Researcher: The target is a DUF2573 domain-containing protein from Bacillaceae, with this sequence: MEQTTFVKQLEALLEKYAELLVGQSDEETTEKVKMYALYTHIAKTMPALAQHWNALYPDAKNEMKALMLEIKRLNEQKRQSGDSSR

The starting design is an 81-residue minibinder: DDDLVDEAIDIMFDFYDILFDDDLSNEEKKEIAREYAERIQELYEEAQERYEDGEIGEDDVDFIRNLYDWIMYVYFKVILQ

Folding the sequences together gives this model.
């Protein structure tokens, strides 16, 4: 069984997830969405780990805040351009 | 608007800093979690007013509500479990 097949299929899932979330699936945007989604999952399922990381790397914490805001704004722009109602 | 959403994100991260303070009792953590929930709820009420005034969109209001749900979820996971 080829590992490249599994990896390609998983990458296709993540690219589609980024496209549905923020309207873009270029490599840079998909990586941002992956980082956002993983941090959010860690912060909810392992909050002590997220807090420790935040305290250990305050500059990275601030970058994560900026990333959350960026993802929120991209999602808003995609919804406004393609959605006339809720 | 950016400033309400930025503030809500800051409150979320500040909540994590306080929640794991080993010098706090469980009763103190419950009170602090209530205080952070109230702060987010106040932002939500302000966001609703700005939305009604046409200053911000519904997505900002929904985002702040989701952060409130996030704080409550983590509170129940850490303090009540």
């Amino acid at each position: 069984m080829e590992q490249t097949t599994f990896v390609k299929q998983l990458e296709a899932l993540l690219e589609k997830y980024a496209e549905l979330l923020v309207g873009q699936s270029d490599e840079e945007t998909t990586e941002k969405v992956k980082m956002y989604a993983l941090y959010t999952h860690i912060a909810k399922t392992m909050p002590a780990l997220a807090q420790h990381w935040n305290a250990l790397y305050p500059d990275a914490k601030n970058e994560m805040k900026a990333l959350m805001l960026e993802i929120k704004r991209l999602n808003e722009q995609k919804r406004q351009s393609g959605d006339s109602s809720r | 608007d950016d400033d309400l959403v930025d503030e809500a994100i800051d409150i979320m991260f500040d909540f994590y800093d306080i929640l794991f303070d080993d010098d706090l009792s469980n009763e103190e953590k419950k009170e602090i979690a209530r205080e952070y929930a109230e702060r987010i709820q106040e932002l939500y009420e302000e966001a609703q007013e700005r939305y009604e005034d046409g200053e911000i969109g519904e997505d900002d209001v929904d985002f702040i509500r989701n952060l409130y749900d996030w704080i409550m979820y983590v509170y129940f996971k850490v303090i009540l479990q």

Where does it sit on the target?

Modeller: On a helical surface running roughly from target Y36 to R79, where nonpolar side chains mix with charged ones, mostly lysines and arginines. The binder faces it mainly with helices 1 and 3. Every structure, and every gain or loss in binding, is a computational estimate rather than a measurement.

Researcher: Is binding tighter or looser after the change D10Y?

Modeller: Looser, by prediction. D10, on binder helix 1, forms a salt bridge with target K65. Tyrosine has no charge to offer that lysine, which may explain the drop, though this candidate cannot be placed reliably on the target.

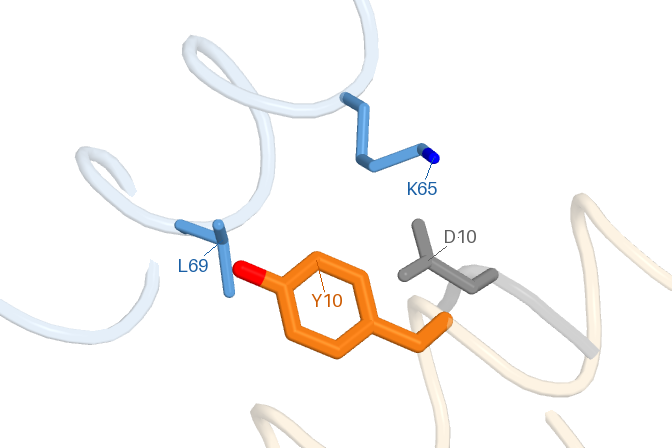
D10Y, with the old side chain in gray, the new one in orange, and target K65 and L69 in blue. Dashes in these pictures mark polar contacts in a single prediction; the text counts only contacts that most of the models share.

Researcher: Which way does F20M shift affinity?

Modeller: Downward, in the prediction. From a binder loop, F20 rests against target P47, A48 and Q51. Methionine keeps only Q51, suggesting that a thin, flexible chain covers this patch less well than a ring.

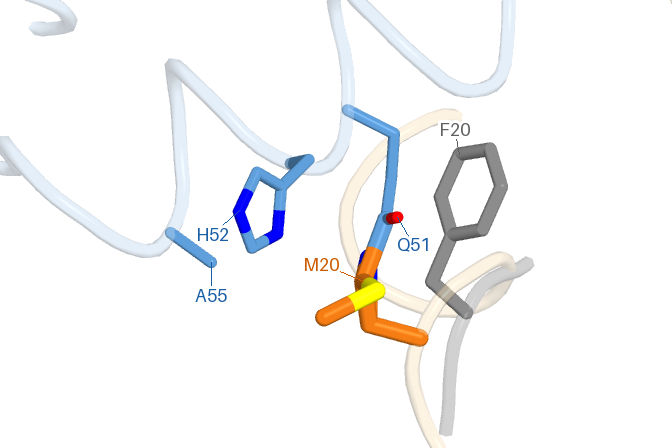
F20M near target Q51, H52 and A55, with the old binder laid onto the new pose.

Researcher: Does binding survive D17V intact?

Modeller: No, it is predicted to weaken sharply. D17 on helix 1 pairs with target K61, and the valine candidate has no dependable pose. A nonpolar branch cannot replace a salt bridge, so that pairing probably matters a great deal.

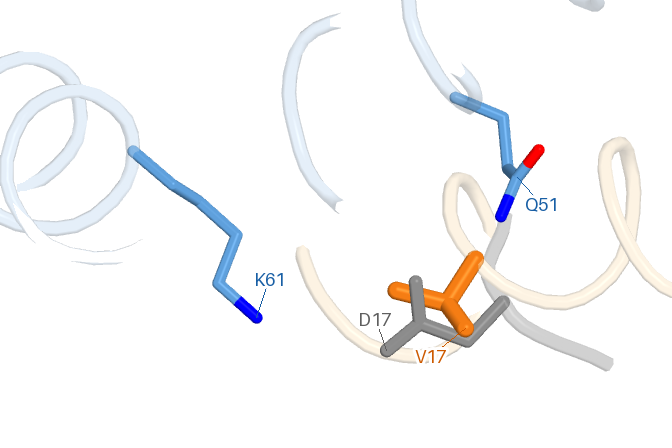
D17V laid onto the parent's pose, beside target Q51 and K61.

Researcher: Is G57S bad news for binding?

Modeller: No, good news: predicted binding rises. G57, in a binder loop, makes no lasting contact, whereas serine hydrogen-bonds to target E76. Its small hydroxyl seems to gain a partner without demanding much room. This candidate becomes the parent, the design that further changes build on and are compared with.

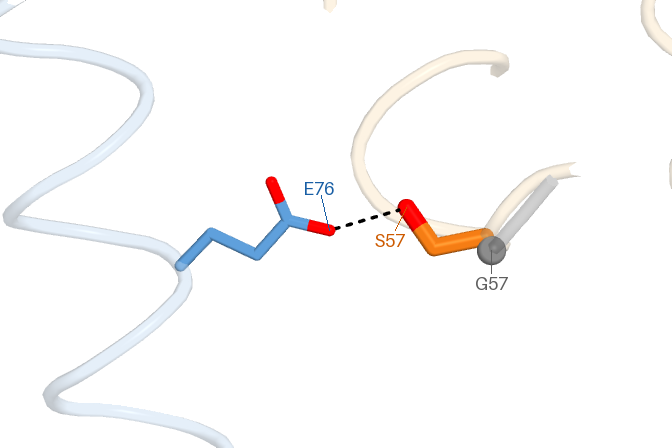
G57S beside target E76.

Researcher: Is F13M expected to enhance or reduce affinity?

Modeller: It is expected to reduce it greatly. F13 on helix 1 nestles among target Y39, N54, K61, M64, K65 and M68. With methionine, the binder's placement becomes uncertain. Being hydrophobic is apparently not enough here, and the ring's breadth and rigidity probably count.

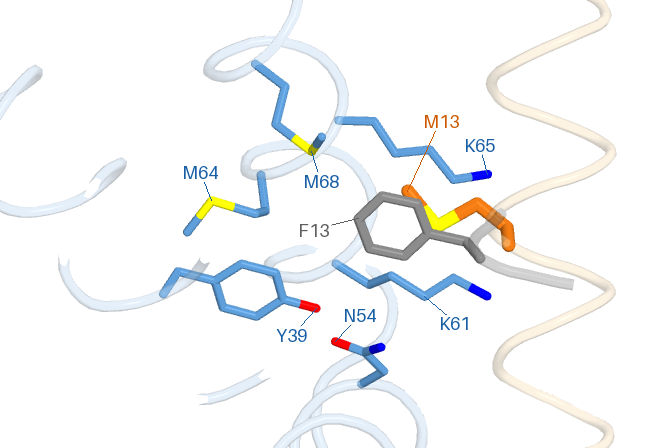
F13M laid onto the parent's pose, among target Y39, N54, K61, M64, K65 and M68.

Researcher: True or false: with W70I, the binder no longer binds as well as the parent.

Modeller: True, it is predicted to bind less well. W70 on helix 3 lies against target T40, K44 and M68. Isoleucine keeps T40 and K44 and adds A43, but misses M68, probably for lack of reach. Other contacts shift too: binder D3 gains a salt bridge to target K72, while binder S57 loses its hydrogen bond.

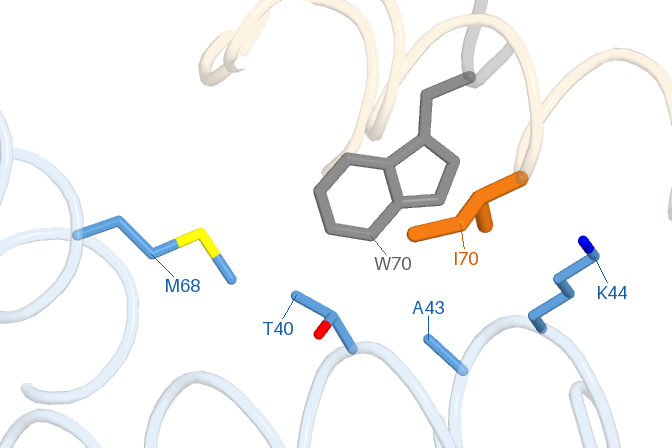
W70I with target T40, A43, K44 and M68.

Researcher: Tighter or looser with D60Y?

Modeller: Much looser, as modelled. D60 on helix 3 forms a salt bridge with target K72, despite lying near the negative target E76. Tyrosine removes the charge and adds bulk, and either could be responsible, since no trustworthy pose emerges.

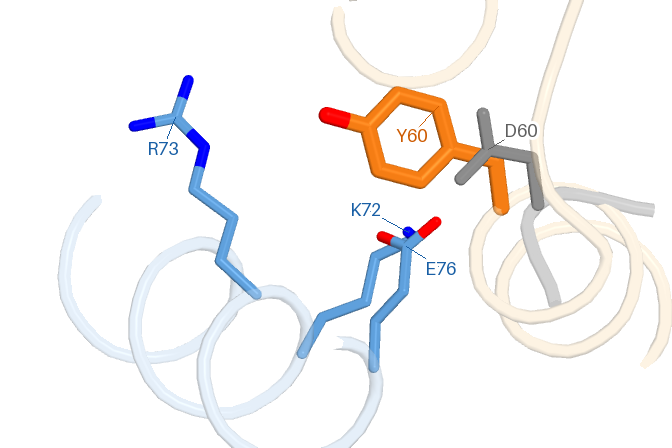
D60Y laid onto the parent's pose, near target K72, R73 and E76.

Researcher: And in which direction does D60H move affinity?

Modeller: Predicted affinity drops. Histidine still touches target K72, but the salt bridge is gone, and binder D59 loses contact with target E76. Simply lying against the lysine seems a poor substitute for pairing with its charge.

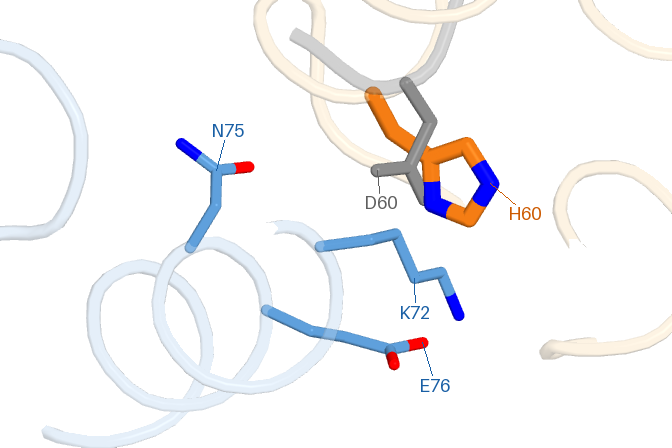
D60H near target K72, N75 and E76, with the old binder laid onto the new pose.

Researcher: Does binding hold up under D10K?

Modeller: No, it weakens in the prediction. The salt bridge to target K65 disappears, and the new lysine finds no stable partner. Binder S57 also loses its bond to target E76. Since tyrosine and lysine both fall short, the missing negative charge is the likeliest common cause.

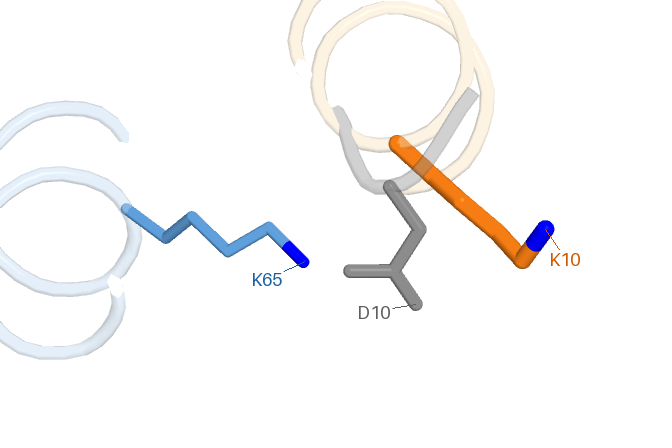
D10K beside target K65.

Researcher: Does D59E spell trouble for binding?

Modeller: Yes, predicted binding suffers badly. D59 on helix 3 forms a salt bridge with target R79 while touching the like-charged E76. Glutamate keeps the bridge and leaves E76, and binder F13 loses contact with target M64. These contacts do not readily explain so large a drop, though the extra length may disturb the fit.

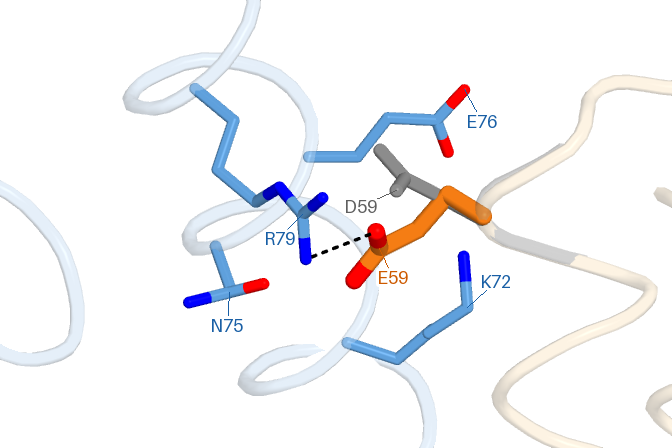
D59E with target K72, N75, E76 and R79.

Researcher: Should we expect F20R to raise or lower affinity?

Modeller: Expect it to fall steeply. The loop's ring, which covers target P47, A48 and Q51, gives way to a positive side chain, and the pose becomes unreliable. Charge probably suits the nonpolar proline and alanine poorly.

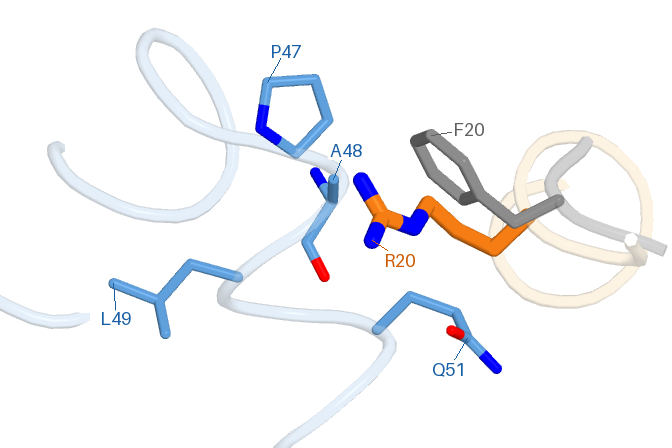
F20R laid onto the parent's pose, near target P47, A48, L49 and Q51.

Researcher: True or false: V74F leaves binding weaker than the parent's.

Modeller: True, and far weaker by prediction. V74 on helix 3 sits against target P47. Phenylalanine is also nonpolar but much larger, so crowding is plausible, although there is no reliable pose to confirm it.

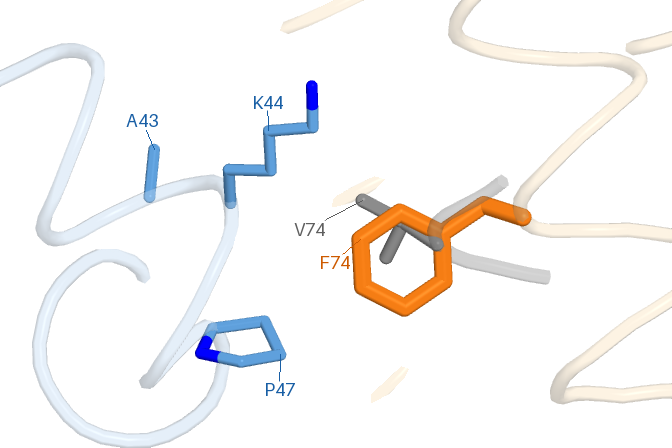
V74F with target A43, K44 and P47.

Researcher: Does D60K tighten or loosen binding?

Modeller: It loosens predicted binding greatly, leaving no convincing arrangement of the complex. A positive charge replaces the aspartate that pairs with target K72. Nearby target E76 might seem to welcome a lysine, but tyrosine, histidine and lysine all suggest that the K72 bridge matters more.

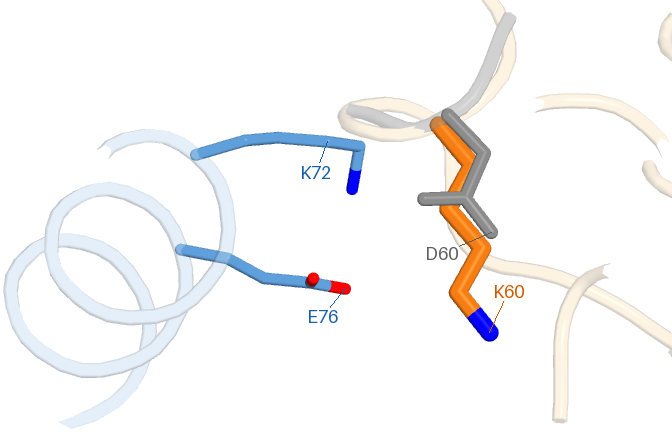
D60K laid onto the parent's pose, beside target K72 and E76.

Researcher: Where does affinity go with D59Q?

Modeller: Down, as computed. Glutamine touches target R79 without the aspartate's salt bridge, and no longer meets target E76. Like glutamate, it is longer than aspartate, so added length may be unwelcome here with or without a charge.

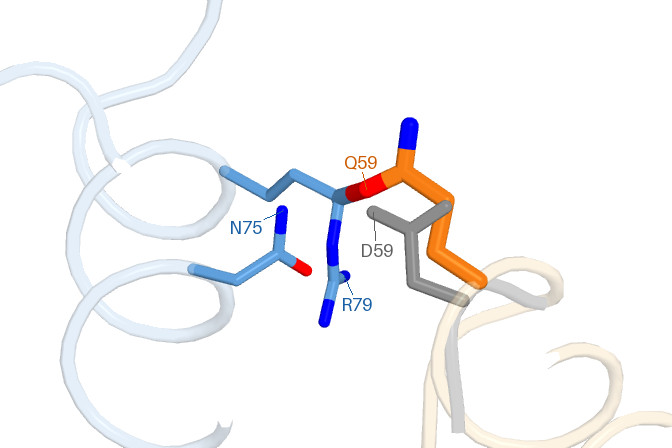
D59Q near target N75 and R79, with the old binder laid onto the new pose.

Researcher: Does binding come through D6I intact?

Modeller: Yes, and it is predicted to improve. D6 on helix 1 only grazes target L69, whereas isoleucine settles against it. Giving that leucine a nonpolar partner seems to outweigh a lost contact between binder M12 and target M68. The parent now carries G57S and D6I.

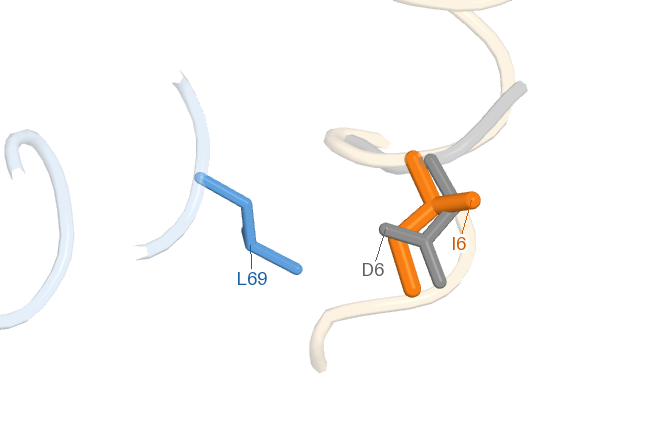
D6I beside target L69.

Researcher: Is F20S bad for binding?

Modeller: Yes, modelled binding suffers. Serine stays in contact with target Q51 and even hydrogen-bonds to it, but gives up P47 and A48. Methionine loses the same residues, which supports the idea that this loop position needs to cover them.

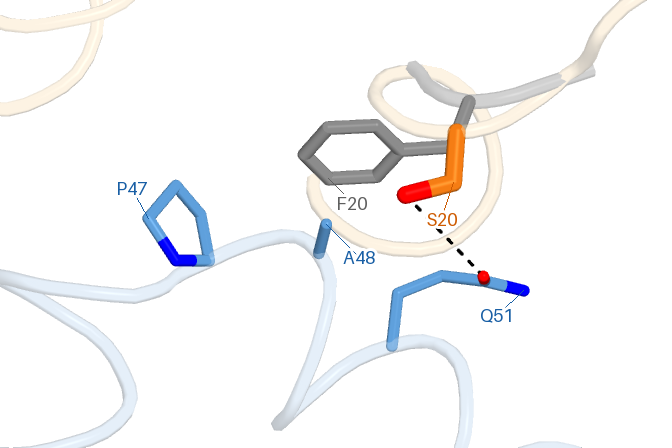
F20S with target P47, A48 and Q51.

Researcher: Is W70S likely to be affinity-enhancing or affinity-reducing?

Modeller: It is expected to be strongly reducing. Tryptophan spans target T40, K44 and M68, and with serine the binder has no well-defined placement. The loss exceeds that with isoleucine, consistent with a need for a large nonpolar surface at this point on helix 3.

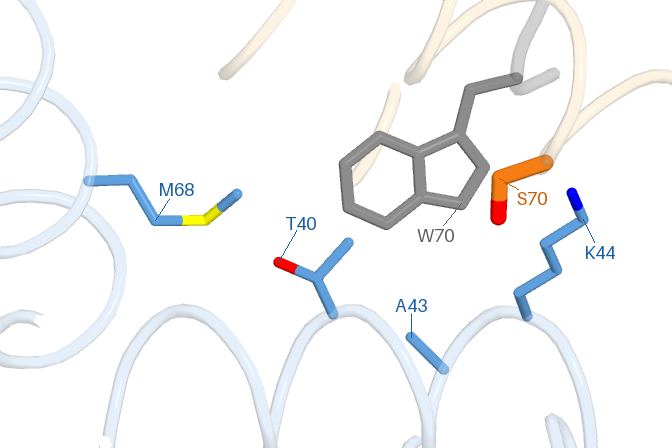
W70S with target T40, A43, K44 and M68.

Researcher: True or false: with D59A, binding falls short of the parent's.

Modeller: False, it is predicted to bind better. Alanine gives up the salt bridge to target R79, yet fits against both R79 and E76 without putting a negative charge beside E76. Elsewhere, binder D2 gains a bridge to target K72 while nearing E76, binder S57 rests against E76, and binder Y16 loses target Q51. Given the glutamate and glutamine results, small size probably matters more here than the bridge, and relief of repulsion may help. The change is kept.

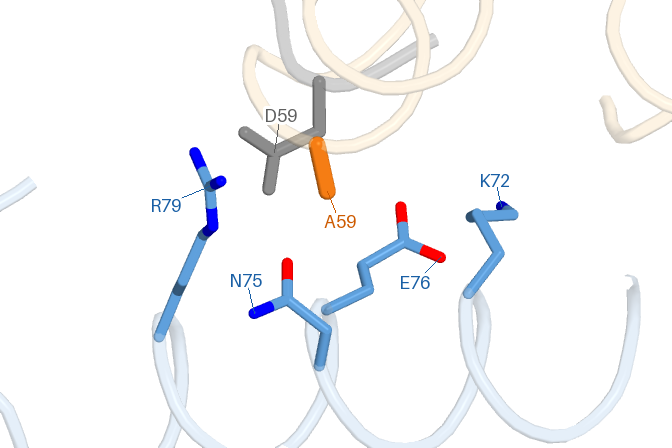
D59A with target K72, N75, E76 and R79.

Researcher: Which design is best overall?

Modeller: The one combining D6I, G57S and D59A. It is predicted to bind far better than the start, with a confidently modelled interface. Its sequence is: DDDLVIEAIDIMFDFYDILFDDDLSNEEKKEIAREYAERIQELYEEAQERYEDGEISEADVDFIRNLYDWIMYVYFKVILQ

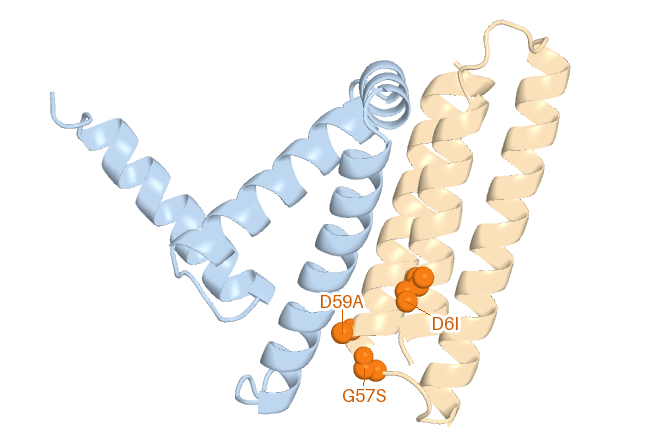
The final complex, with the target in pale blue, the binder in pale orange, and the side chains from D6I, G57S and D59A as orange spheres.

Researcher: So what does this target want from a binder?

Modeller: The predictions favor an aromatic core: binder F13 among target Y39, M64 and M68, binder W70 reaching from target T40 to M68, and binder F20 over target P47 and A48. Around it, they favor branched nonpolar side chains, with binder I6 on target L69 and binder V74 on target P47.

They also favor aspartates at binder positions 10, 17 and 60, paired with target K65, K61 and K72 respectively. Near target E76, small neutral residues do best, with a hydrogen-bonding serine at binder position 57 and alanine at 59.

They argue against neutralizing or reversing those lysine-paired acids, trading the rings for smaller or charged side chains, putting a bulky ring at binder position 74, or lengthening the side chain at 59.